The starting design is a 67-residue helical minibinder set against a HicB family antitoxin from Dehalococcoidia.

Target sequence: MMVTAKNNLEEKIEYYINLPYTMTIKHRPEQGGYYVAGYIELPDLTMTGDTPEEAVRELLNERRDWFKTCLSLGIKIPLPVDTPRYSGEIRVRMPPSLHQTLAQRAASEGVSLNQYMVTGLARAVGLDK

Starting binder: SKYTVEEYEEMLRALEERLARLKTKVERAERNGGFDAEAFAQVVETVGQIFNTKAELGHAERLAARA

All structures and effects on binding described here come from a structure prediction model, with no laboratory measurement behind them.

The binder's second helix supplies most of the interface. At one end, its F40, V44 and V47 gather around target I75, while L19 and K23 of the first helix cover target L73. In the middle, binder F51 lies against target E62, D65, W66 and T69, and binder K54 forms salt bridges with target E62 and D65. Farther along, binder A55, H59 and R62 meet the target's strands, and binder R62 and R66 pair with target D50.

## Variant 1: V43I and F51I

With V43I and F51I, both in the second helix, the design ranks far lower, and the model cannot place it reliably. Binder V43 only grazes target L73 and I75, whereas F51 rests against a target helix. Isoleucine probably cannot replace that broad aromatic surface, although either edit could contribute.

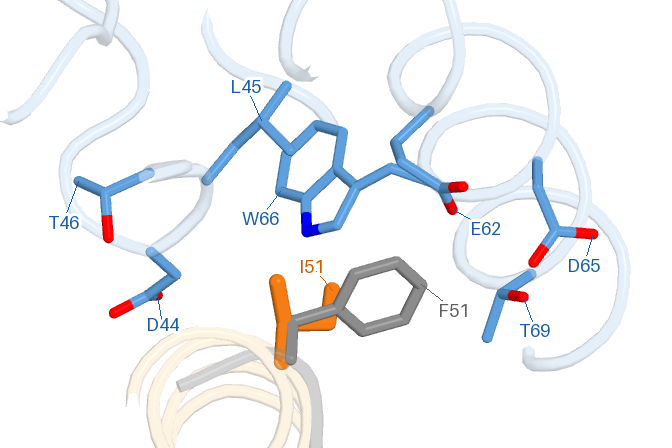
F51I beside target E62, D65, W66 and T69, with the old side chain gray, the new one orange and target residues blue. Dashes in these pictures mark polar contacts in a single prediction; the text counts only contacts that most of the models share.

## Variant 2: V43L and H59R

The modelled interface improves with V43L and H59R. The longer leucine settles against target L73 and I75, which valine hardly reaches. Arginine keeps histidine's hydrogen bond to target Q31 and its contact with Y34. Elsewhere, binder A55 loses a backbone hydrogen bond to target T48, and binder L63 leaves target Q31. Fuller hydrophobic packing may explain the gain, but the edits are not separated. Both are carried forward.

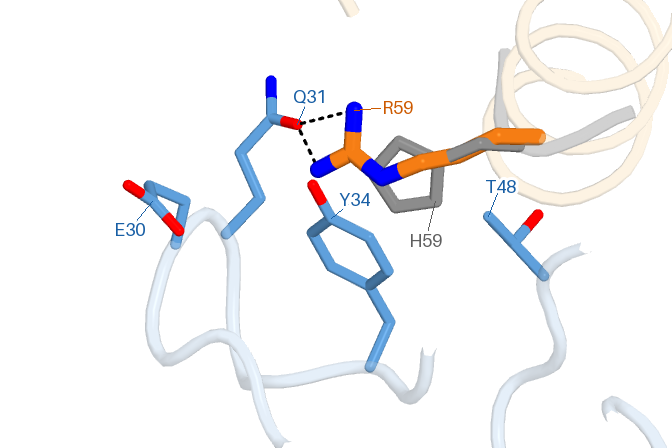
H59R near target E30, Q31, Y34 and T48.

## Variant 3: K54L and R59M

Predicted binding is much weaker after K54L and R59M, and no dependable bound arrangement emerges. Leucine cannot reproduce the salt bridges from binder K54 to target E62 and D65, and methionine is a poor substitute for R59 as a hydrogen-bond partner of target Q31. Either loss could matter.

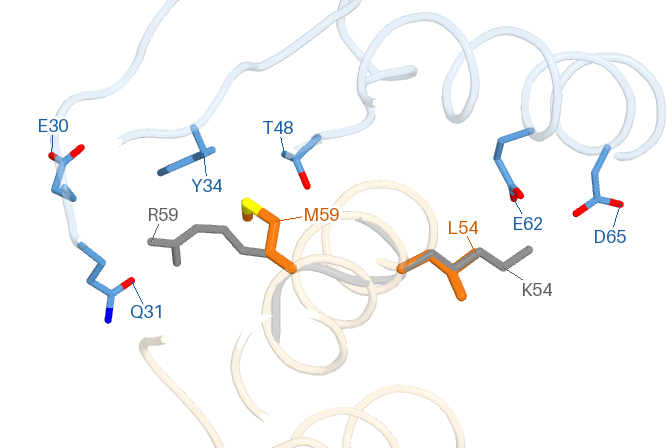
K54L and R59M, overlaid on the earlier pose, with target Q31, Y34, E62 and D65.

## Variant 4: L19Y and F40N

Combining L19Y in the first helix with F40N in the second ranks far below the best design so far. The original residues cover target L73 and I75, respectively, and their more polar replacements plausibly suit this hydrophobic patch less well. The variant's placement is too uncertain to show new contacts.

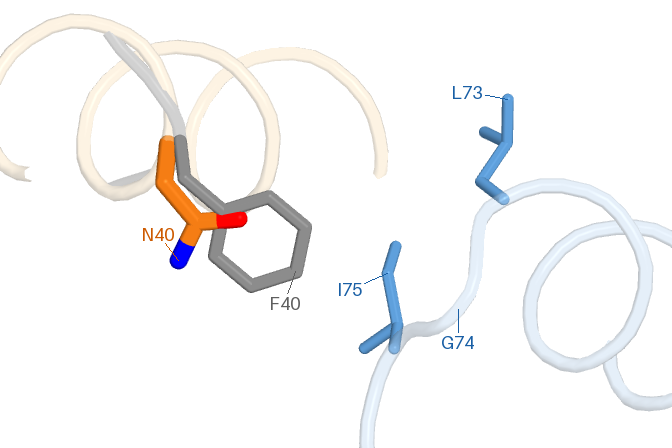
F40N, overlaid on the earlier pose, beside target L73, G74 and I75.

## Variant 5: A55Q and R59Q

The variant carrying A55Q and R59Q is expected to be a much weaker binder, and it has no convincing position on the target. Glutamine might crowd the spot where binder A55 touches target M47. At binder position 59, it removes charge and shortens the reach toward target Q31 and Y34.

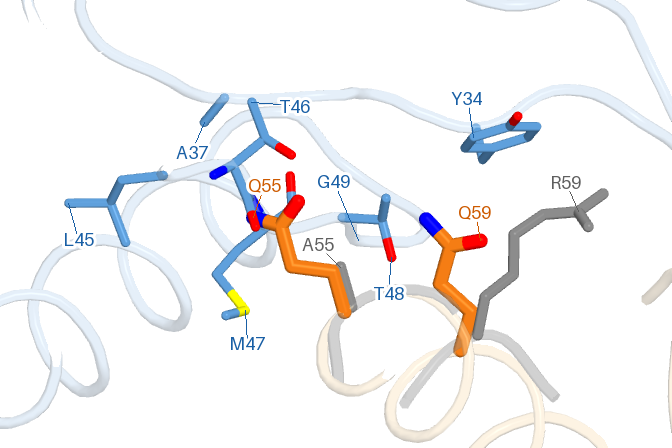
A55Q and R59Q, superimposed on the earlier pose, with target Y34, M47 and T48.

## Variant 6: K54H and A55Q

Pairing K54H with A55Q also ranks far lower, again without a reliable placement. Histidine is shorter than lysine and mostly neutral, so it is unlikely to maintain the salt bridges to target E62 and D65. The glutamine, replacing the alanine next to target M47, may share the blame.

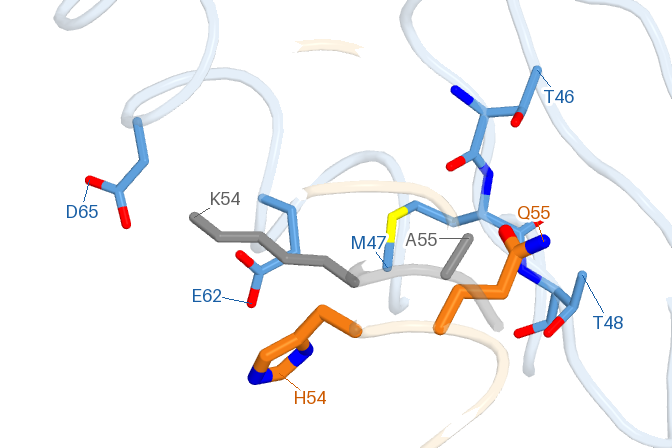
K54H and A55Q near target M47, T48, E62 and D65.

## Variant 7: G58K

G58K alone makes predicted binding stronger. Glycine at this point in the second helix has no consistent target contact. Lysine lies along target M47 and forms a salt bridge with target E58. Its hydrocarbon stem suits the methionine and its charged tip suits the glutamate, which likely explains the gain. The edit is kept.

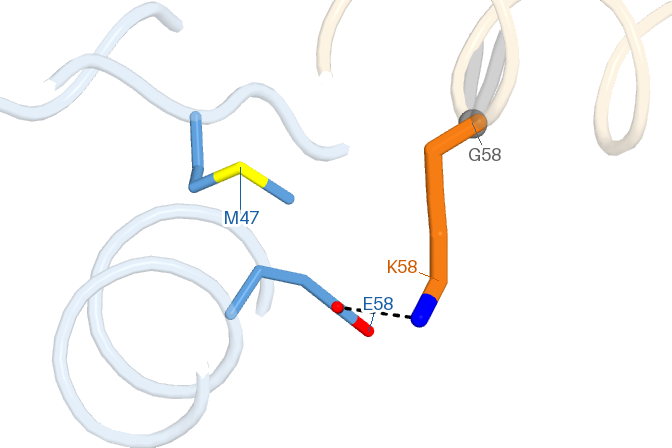
G58K beside target M47 and E58.

## Variant 8: K58L and R59F

The modelled interface deteriorates with K58L and R59F. Leucine still touches target M47 but gives up the salt bridge to target E58. Phenylalanine rests against target Q31 and Y34 without arginine's hydrogen bond. Packing survives at both positions, which suggests that the missing polar interactions account for the decline.

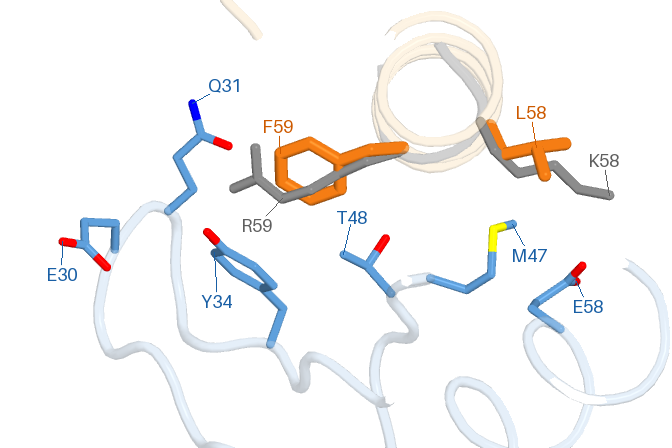
K58L and R59F with target Q31, Y34, M47 and E58.

## Variant 9: K58R

K58R leaves predicted binding essentially unchanged. Arginine reproduces both the contact with target M47 and the salt bridge to target E58, so a long, positive side chain of either kind appears to serve. The best design so far keeps lysine.

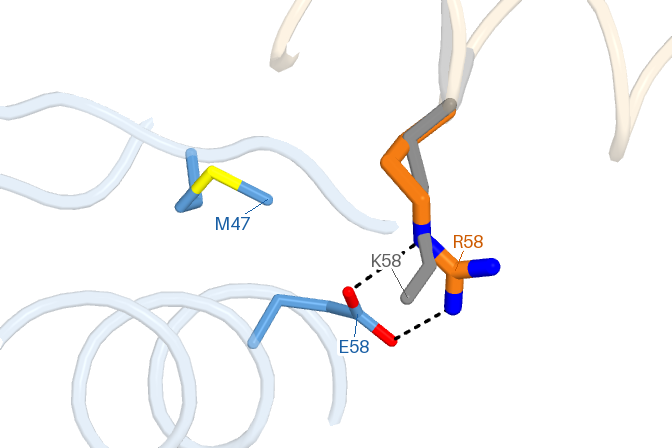
K58R next to target M47 and E58.

## Variant 10: L19F and R62Q

With L19F and R62Q, the design ranks much lower. Phenylalanine maintains the contact with target L73. Glutamine preserves the hydrogen bonds to target T48 and touches target E54, but loses arginine's packing against T48 and G49 and its salt bridge to D50.

Other contacts shift too. Binder R59 now pairs with target D50, while binder F40, L43 and A55 lose contact with target G74, I75 and M47, respectively. Either edit could have disturbed the seating of the helix.

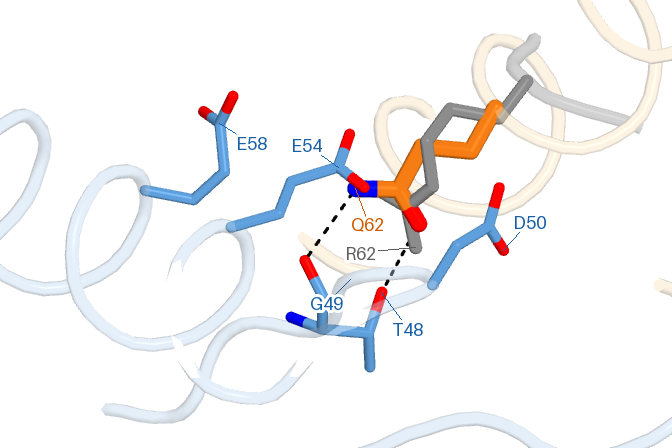
R62Q among target T48, G49, D50 and E54.

## Variant 11: L43V and R59H

Restoring the starting residues through L43V and R59H gives about the same rank. Valine only brushes target L73 and I75. Histidine hydrogen-bonds to target Q31 and T48 while touching Y34, and binder L63 regains target Q31. These changes may offset each other, or the earlier edits may matter less once binder K58 is present. The binder retains L43 and R59.

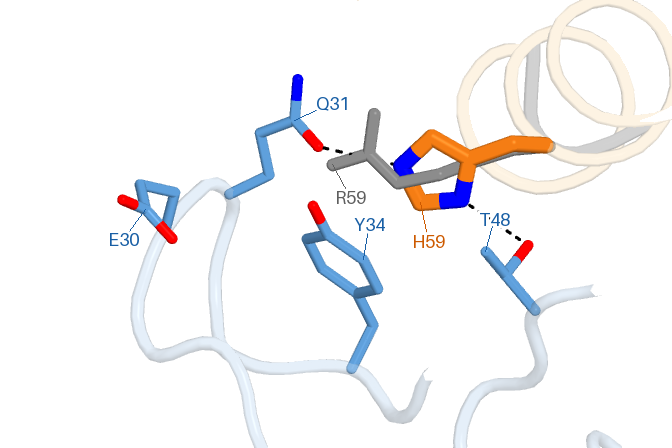
R59H near target Q31, Y34 and T48.

## Variant 12: L43Y

The single edit L43Y makes predicted binding far weaker. Leucine fits against target L73 and I75, but with tyrosine the model finds no trustworthy arrangement. A rigid ring with a polar hydroxyl is probably too bulky, or too costly to bury, at this hydrophobic spot.

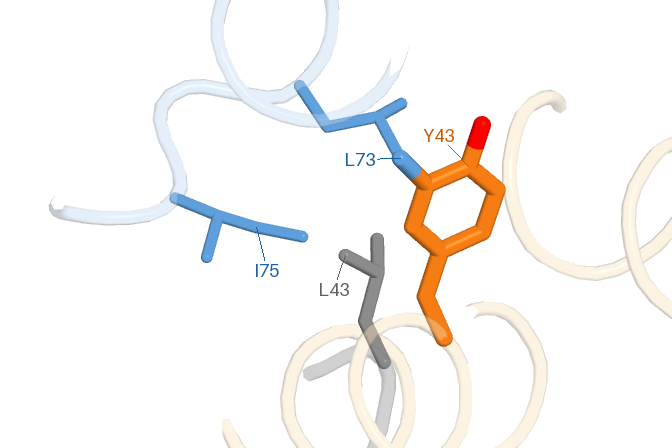
L43Y beside target L73 and I75.

## Variant 13: S1D and A55L

The modelled interface deteriorates sharply with S1D and A55L. At the binder's N-terminus, the backbone hydrogen bond to target Q31 disappears. Leucine touches target T46, M47 and T48, where alanine meets only M47. The contacts do not readily explain so large a drop, though an added negative charge may be unwelcome near this acidic target surface.

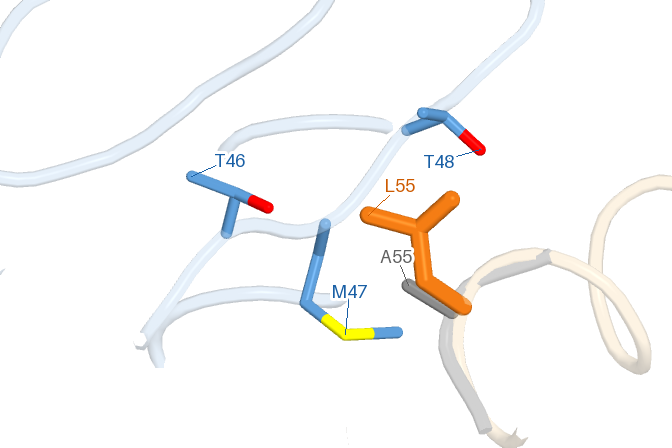
A55L with target T46, M47 and T48.

## Variant 14: G48R and N52Q

G48R and N52Q, midway along the second helix, yield what is expected to be a stronger binder. Arginine rests against target D44, which glycine scarcely reaches, while glutamine gives up asparagine's faint contacts with target D44 and T46. A positive charge near aspartate may help, although no salt bridge appears. Both replacements also tend to favor a helix more than their predecessors do. The two edits are carried forward together.

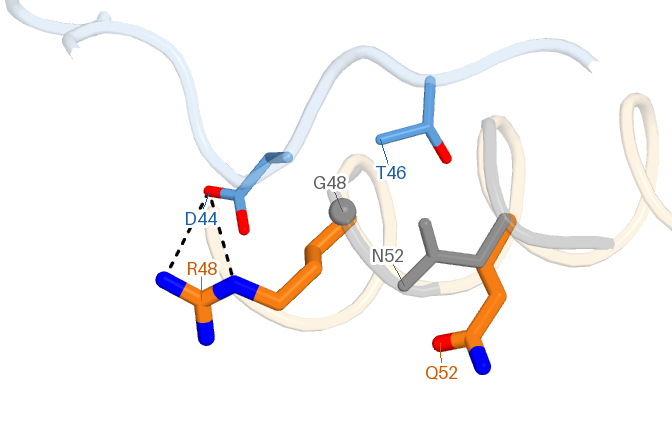
G48R and N52Q near target D44 and T46.

## Variant 15: F40Y and L43F

F40Y with L43F ranks far below the best design so far. Binder position 40 goes from lying against target G74 and I75 to merely skimming G74, while the new F43 keeps leucine's contacts with target L73 and I75. Enlarging neighbors on the same helix face may leave too little room for both.

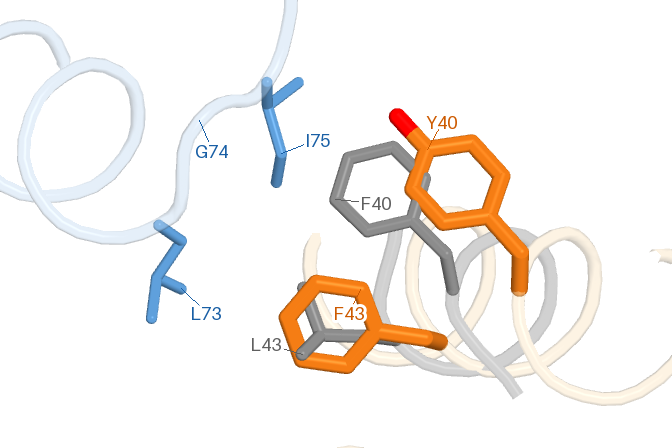
F40Y and L43F beside target L73, G74 and I75.

## Variant 16: K54Y and A55I

Predicted binding becomes much weaker with K54Y and A55I, and the binder's position is left uncertain. Tyrosine offers no positive charge to target E62 and D65, and branched isoleucine may fit poorly where alanine meets target M47. The two effects cannot be told apart.

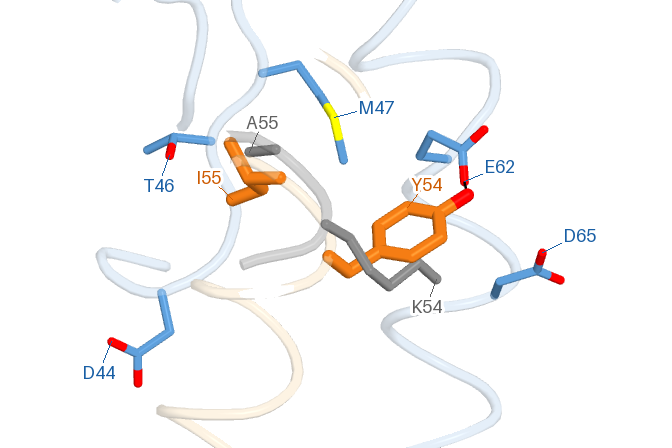
K54Y and A55I with target M47, E62 and D65.

## Variant 17: F40L and R59I

After F40L and R59I, the modelled interface deteriorates greatly. Leucine fails to sustain phenylalanine's contacts with target G74 and I75. Isoleucine touches target Y34 and T48 but cannot supply the hydrogen bond to Q31. Loosening widely separated parts of the interface at once may account for the drop.

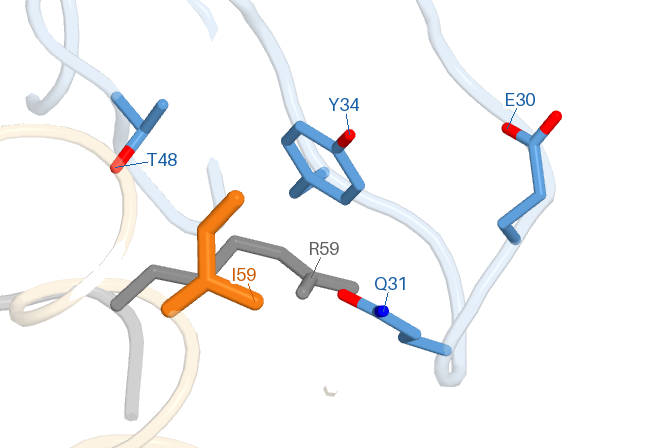
R59I near target Q31, Y34 and T48.

## Variant 18: A55K and R59H

The variant with A55K and R59H ranks about level with the best design so far. Lysine extends beyond target M47 to T46 and T48, hydrogen-bonding to T46. Histidine keeps the contacts with target Q31 and Y34 and adds a hydrogen bond to T48. Binder position 55 can evidently hold a long side chain, so size alone seems not to explain the earlier results there. Neither edit is kept.

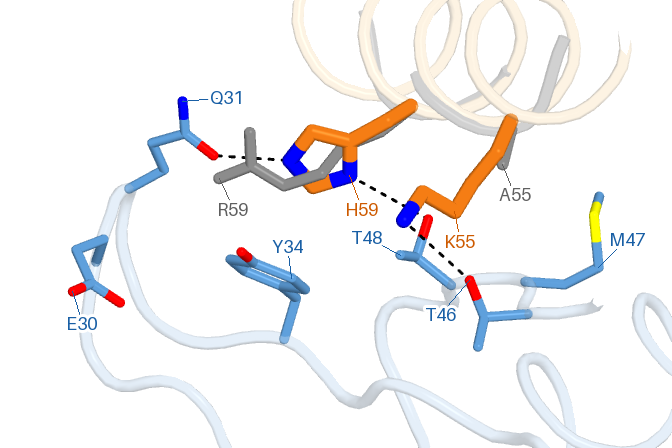
A55K and R59H among target Q31, Y34, T46, M47 and T48.

## Variant 19: F40Y

On its own, F40Y ranks lower. Tyrosine hydrogen-bonds to the backbone of target G74, but phenylalanine's packing against G74 and I75 is lost, and binder L43 also leaves I75. The new bond apparently does not repay those losses. The decline is milder than in variant 15, suggesting that L43F does further harm there.

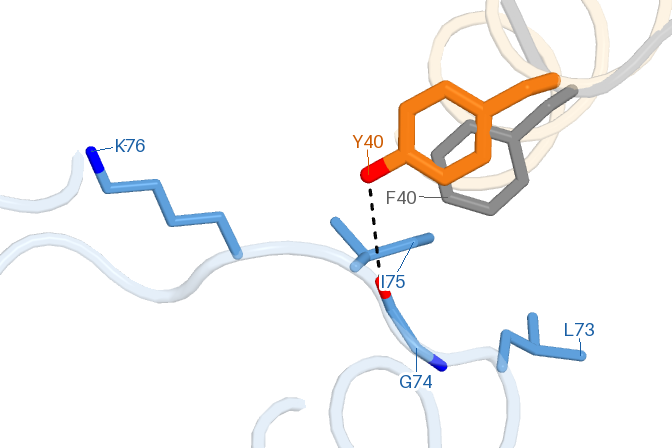
F40Y beside target L73, G74, I75 and K76.

## The final design and what the target wants

The best design overall is variant 14, which carries V43L, G48R, N52Q, G58K and H59R. It ranks far higher than the start, and its interface is predicted with confidence.

Final binder: SKYTVEEYEEMLRALEERLARLKTKVERAERNGGFDAEAFAQLVETVRQIFQTKAELKRAERLAARA

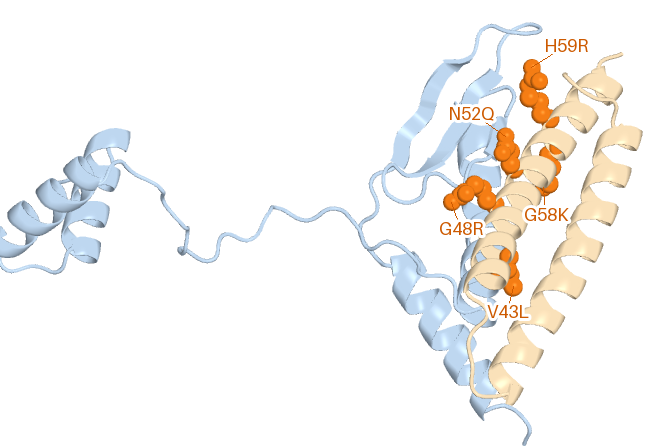
The whole final complex, with the target pale blue, the binder pale orange and side chains that differ from the start as orange spheres.

The predictions favor a helix that is hydrophobic at one end of the interface and positively charged toward the other. Around target L73 and I75, they favor nonpolar binder residues: L19, F40, L43, V44 and V47, with valine also workable at position 43. Tyrosine at either 40 or 43 weakens predicted binding by itself. In the middle, binder F51 appears worth keeping as an aromatic cover for the target helix around W66.

The target's acidic residues call for long, positive side chains: binder K54 for target E62 and D65, lysine or arginine at binder position 58 for target E58, and binder R62 and R66 for target D50. Binder R48 beside target D44 may help as well. Of these, only position 58 has a benefit isolated by a single edit. Binder position 59 does best with arginine or histidine, each able to hydrogen-bond to target Q31 while lying against Y34. Position 55 accepts alanine or, alongside H59, lysine.

The predictions argue against trading these charged and hydrogen-bonding groups for hydrophobic ones, and against bringing polar groups or extra aromatic bulk into the patch around target L73 and I75.